User: The target is the bacterial enamine deaminase RidA: MTTKQLITSGSKWEPLLGYSRAVVAGNTVYVSGTCGVEADGSVAPDMYGQARRALQIINDALAQAGAGMKDVVRTRIFVTDASKFDDIAKAHGEIFGEIRPATTIVEVSKLVDAAFMVEIEAVAVL

The starting design is a 65-residue minibinder: GSPEEEAIEEVLQKELRGLFFELQDAPRYRKMAEFVYAAMVAYKEMKPKQLRELIVVLKEKLAAQ

Where do they meet?

Expert: Binder helix 1 lies against the target's Gly68, Lys70 and Glu98, while helix 2 covers a helical patch including Arg52, Leu55, Gln56, Asn59, Ala63 and Ile95. All structures and outcomes here are computed predictions, not measurements.

User: Binder Tyr37, in helix 2, touches target Leu55, Gln56, Asn59 and Ile95 and hydrogen-bonds to Arg52's backbone. What does Tyr37→Phe do?

Expert: It is predicted to strengthen binding, and this mutant becomes the working design. Phenylalanine loses the hydrogen bond but keeps the packing, suggesting that this partly hydrophobic patch suits the ring better without its hydroxyl.

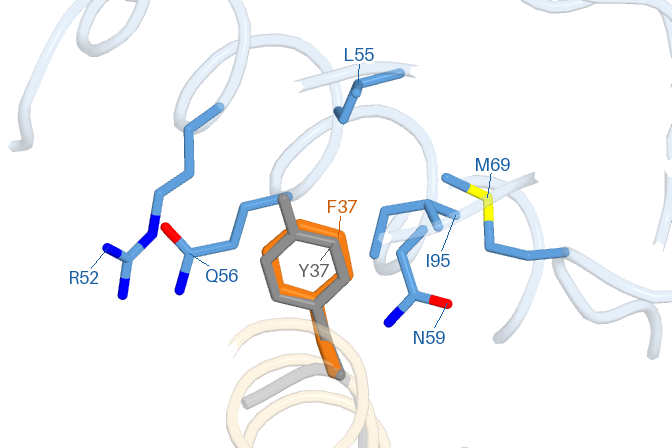
Tyr37→Phe, old side chain gray and new orange, with target residues including Arg52, Leu55 and Ile95 in blue. Here and below, any dashes link polar atoms that lie close in one sampled model; the text follows the consensus of the predictions, so the two can differ.

User: Binder Phe21 rests against target Lys70 and Ile99, Glu34 grazes target Gln56 and Asp60, and Ala38 has no lasting contact. What about Phe21→Asp/Glu34→Asp/Ala38→Asp?

Expert: The calculation strongly disfavors it and finds no reliable binding position. Added negative charge may contribute, but this mutant cannot separate the swaps.

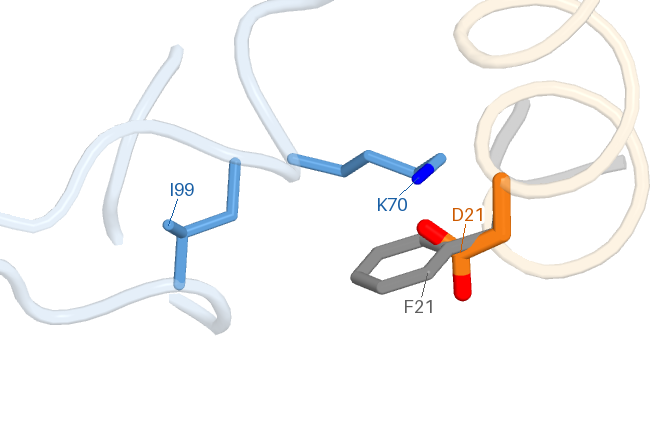
Phe21→Asp near target Lys70 and Ile99, overlaid on the working design's pose.

User: Binder Arg30, in helix 2, leans on target Ala63 and Gln64. How does Phe21→Tyr/Arg30→Ala/Phe37→Ile fare?

Expert: It is far less likely to bind, by the model, and its placement is uncertain. Shortening residue 30 and removing the ring at 37 could both cost packing.

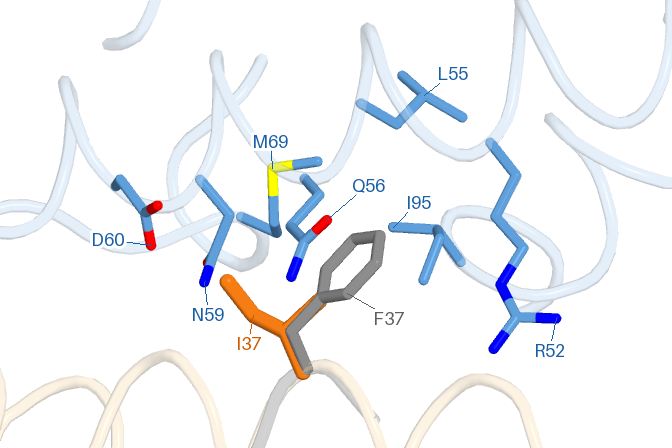
Phe37→Ile superimposed on the working pose, with target Leu55, Asn59 and Ile95.

User: And Phe21→Asp alone, replacing the helix 1 ring beside target Lys70 and Ile99?

Expert: This swap is predicted to weaken binding greatly, leaving no dependable complex. In this background, a possible attraction to the lysine apparently cannot replace the ring's packing.

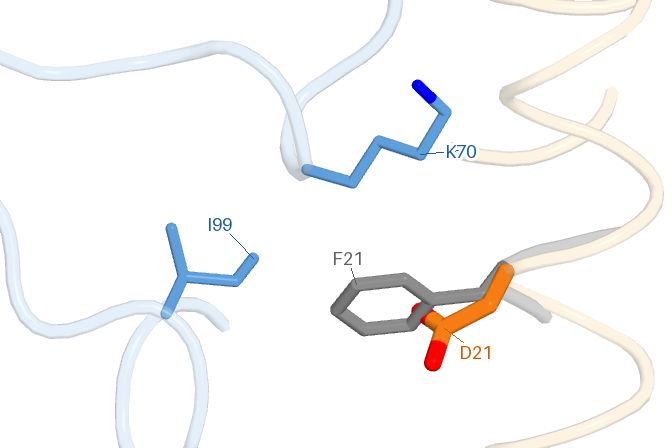
Phe21→Asp beside target Lys70 and Ile99, placed in the working pose.

User: In binder helix 1, Arg17 touches target Glu98, and Asp25 forms a salt bridge with target Lys70. What happens with Arg17→Lys/Asp25→Asn/Phe37→Asp?

Expert: It is predicted to impair binding severely, and no trustworthy contacts emerge. Plausible costs are neutralizing the salt bridge and putting a charge against target Leu55 and Ile95.

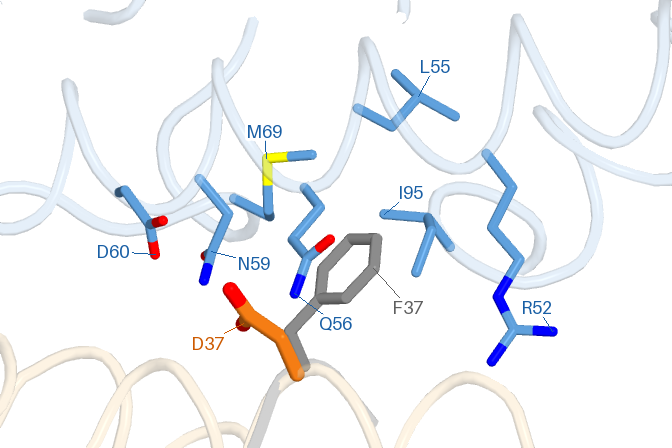
Overlay of Phe37→Asp on the working pose, near target Leu55 and Ile95.

User: With those same contacts at stake, what about Arg17→Leu/Asp25→Glu/Phe37→Met?

Expert: By the model, binding is much less likely, with no settled arrangement. Glutamate keeps the charge and methionine stays hydrophobic, so their shapes may matter, or the loss of Arg17.

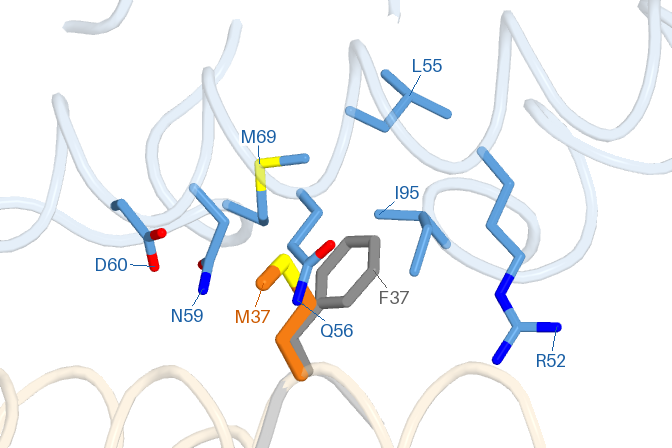
Phe37→Met in the working pose, among target Leu55, Gln56 and Ile95.

User: Arg17→Leu/Asp25→Leu/Glu34→Pro changes the partners of target Glu98 and Lys70, plus the light contact with Gln56 and Asp60. What follows?

Expert: The mutant is heavily disfavored by the calculation, which cannot place it reliably. Leucine cannot form a salt bridge, and proline may distort helix 2.

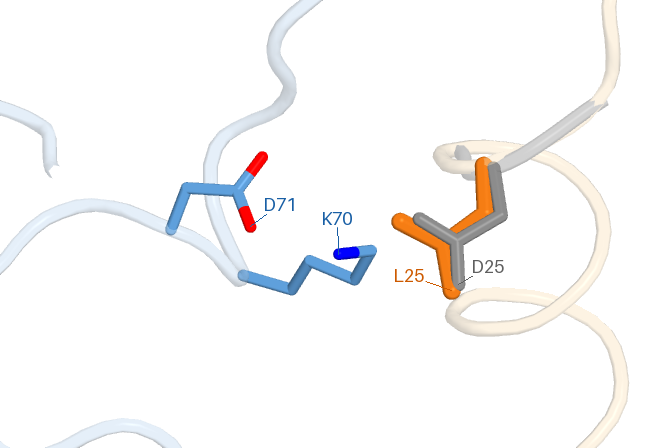
Asp25→Leu near target Lys70 and Asp71, laid onto the working pose.

User: How about Asp25→His/Arg30→Pro/Phe37→Ile, where the old residues meet target Lys70, Ala63 and the Leu55 patch, respectively?

Expert: Together they are predicted to weaken binding sharply, and the interface is unresolved. A helical proline, a lost acid and a missing ring are all possible causes.

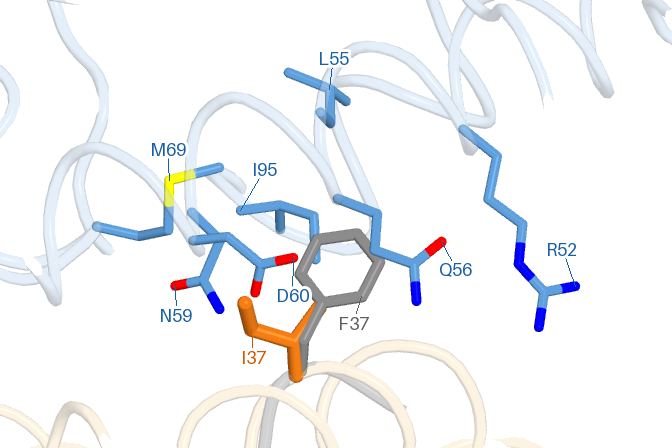
Phe37→Ile overlaid on the working pose beside target Leu55, Gln56 and Asn59.

User: What does Glu34→Asp do alone, given that the glutamate only brushes target Gln56 and Asp60?

Expert: Predicted binding is essentially unchanged, so the working design keeps Glu34. The aspartate sits near the like charge of target Asp60, while binder Arg17 gains a salt bridge with target Glu98. These effects may offset each other.

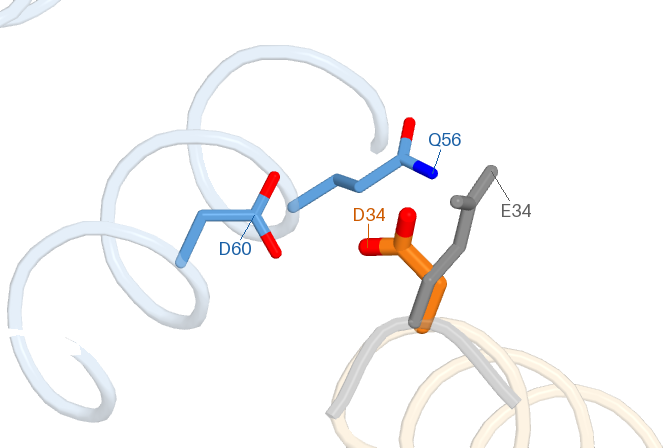
Glu34→Asp with target Gln56 and Asp60.

User: Binder Gln24, in helix 1, contacts target Gly68 and Lys70 and hydrogen-bonds to the backbone of Met69 and Lys70. What about Phe21→Glu/Gln24→Asp/Arg30→Asn?

Expert: The calculation disfavors this by a wide margin and gives no credible complex. Aspartate is shorter than glutamine and lacks its donor amide, so the backbone bonding may suffer, though the other swaps could matter as much.

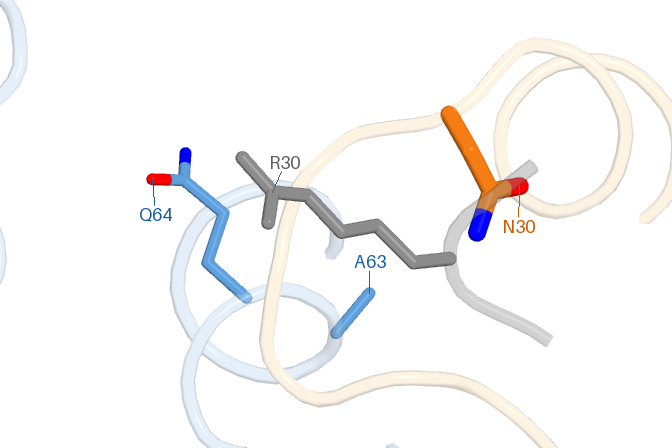
Arg30→Asn set into the working pose, near target Ala63 and Gln64.

User: And Arg17→Leu/Phe21→Trp/Asp25→Leu, along the face that meets target Glu98, Ile99 and Lys70?

Expert: It is predicted to impair binding greatly, with no clear docking position. An entirely hydrophobic set of replacements probably suits the charged Glu98 and Lys70 poorly.

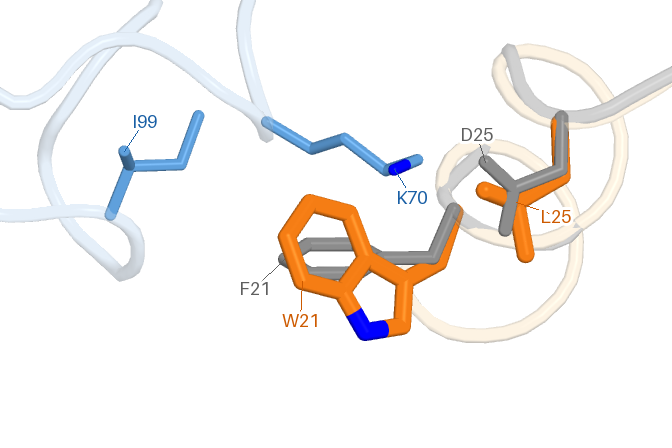
Phe21→Trp/Asp25→Leu superimposed on the working pose, with target Lys70 and Ile99.

User: Binder Ala38, in helix 2, makes no consistent contact. Does Ala38→Asp matter?

Expert: The model makes this mutant far less likely to bind and leaves its position uncertain. Lost contacts don't explain it; perhaps a charge is poorly tolerated next to binder Phe37, or aspartate destabilizes the helix.

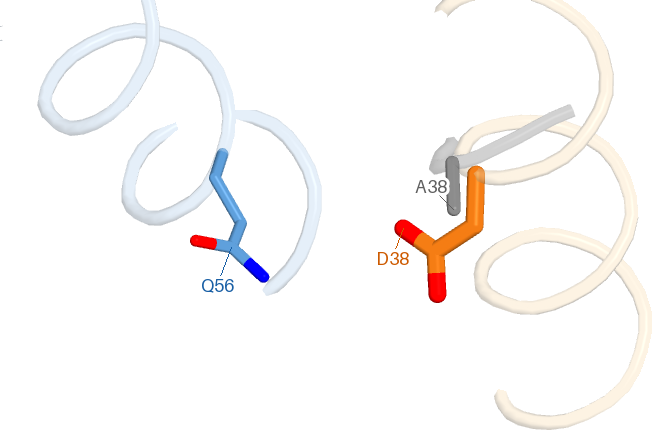
Ala38→Asp near target Gln56, in the working pose.

User: What if Phe21→Ser replaces the ring lying against target Lys70 and Ile99?

Expert: That is predicted to weaken binding drastically, without a reliable interface. Serine is uncharged, so lost packing is the likelier cost it shares with aspartate in this background.

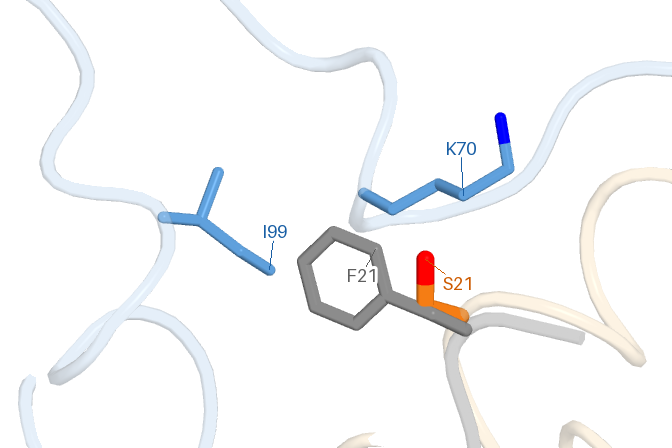
Phe21→Ser laid onto the working pose beside target Lys70 and Ile99.

User: How does Glu34→Tyr fare, at the glancing contact with target Gln56 and Asp60?

Expert: It is strongly disfavored by the calculation, and its contacts are undetermined. Since aspartate is tolerated here, the ring may be too bulky.

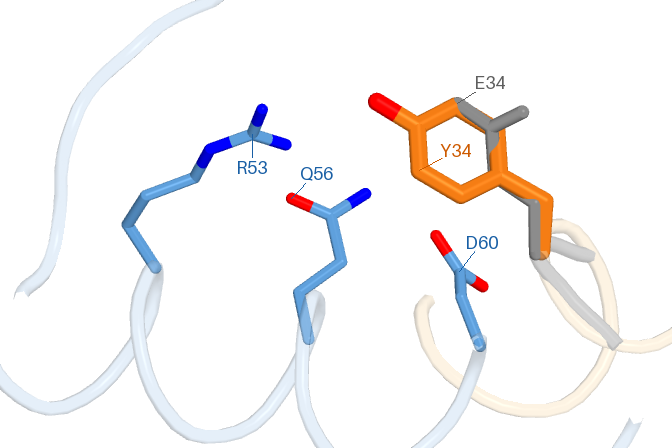
Glu34→Tyr overlaid on the working pose, with target Arg53, Gln56 and Asp60.

User: And Arg17→Lys alone, where the arginine lies against target Glu98?

Expert: Binding becomes much less likely, by the model, and no convincing complex appears. The charge is retained, so arginine's reach or flat guanidinium group may be what counts.

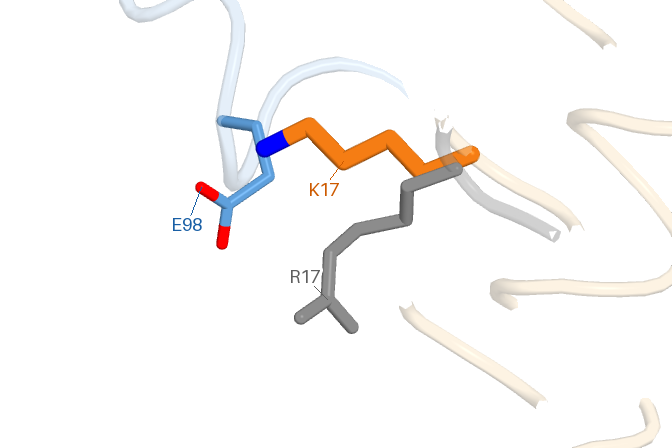
Arg17→Lys beside target Glu98, placed in the working pose.

User: Binder Leu16, in helix 1, has no persistent target contact. What about Leu16→Ile/Phe21→Asp/Glu34→Asp, which also alters the ring on target Lys70 and Ile99 and the acid near Asp60?

Expert: It is predicted to improve binding greatly and becomes the working design. Ile16 still makes no regular contact, Asp21 rests against target Lys70, and Asp34 lies near target Asp60. Binder Phe37 now also touches target Arg52, Met40 reaches target Ile95, and Lys44 forms a salt bridge with target Glu98. Binder Asp25 stops packing against Lys70 but keeps its salt bridge.

The gain belongs to the combination, since Phe21→Asp alone is strongly disfavored, Glu34→Asp alone is neutral, and Leu16→Ile is untested alone. The helices may settle differently against the target, but contacts at the swapped positions don't explain the result.

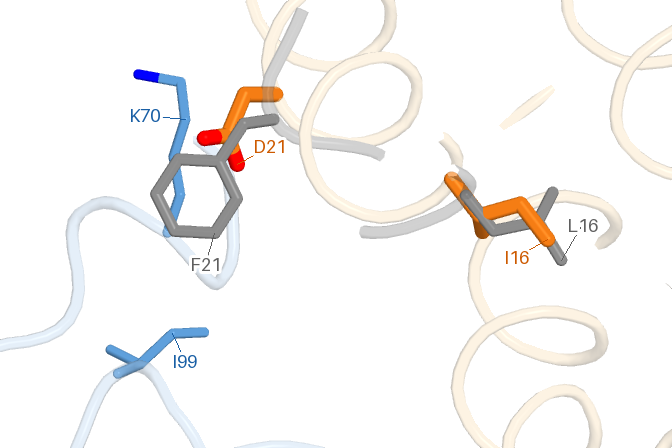
Leu16→Ile/Phe21→Asp with target Lys70 and Ile99.

User: Which design ranks highest overall?

Expert: The one carrying Leu16→Ile/Phe21→Asp/Glu34→Asp/Tyr37→Phe, which has a confidently modelled interface and is predicted to bind far better than the start: GSPEEEAIEEVLQKEIRGLFDELQDAPRYRKMADFVFAAMVAYKEMKPKQLRELIVVLKEKLAAQ

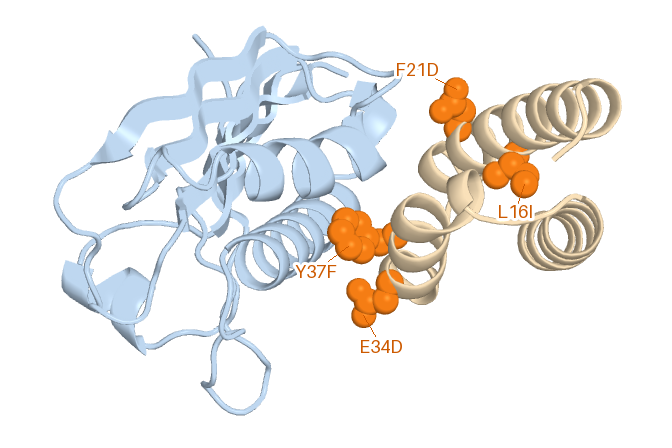
The whole final complex, target pale blue and binder pale orange, with side chains that differ from the start as orange spheres.

User: What does this target want from a binder?

Expert: The predictions favor phenylalanine at binder position 37 against target Leu55 and Ile95, and arginine at 17 beside target Glu98. In the best model, binder Asp25 and Lys44 pair with opposite target charges, Gln24 hydrogen-bonds to the target backbone, Tyr29 and the Ala33 backbone bond to target Asn59, and Arg30, Met40 and Val41 add packing. No single swap tests those supporting roles.

Binder position 21 depends on context: phenylalanine is favored over aspartate or serine as lone swaps, yet aspartate is favored together with Ile16 and Asp34. The predictions argue against lysine at 17, tyrosine at 34 and aspartate at 38. Less directly, because these appear only in combinations, they also disfavor prolines in helix 2 and losing the ring at 37.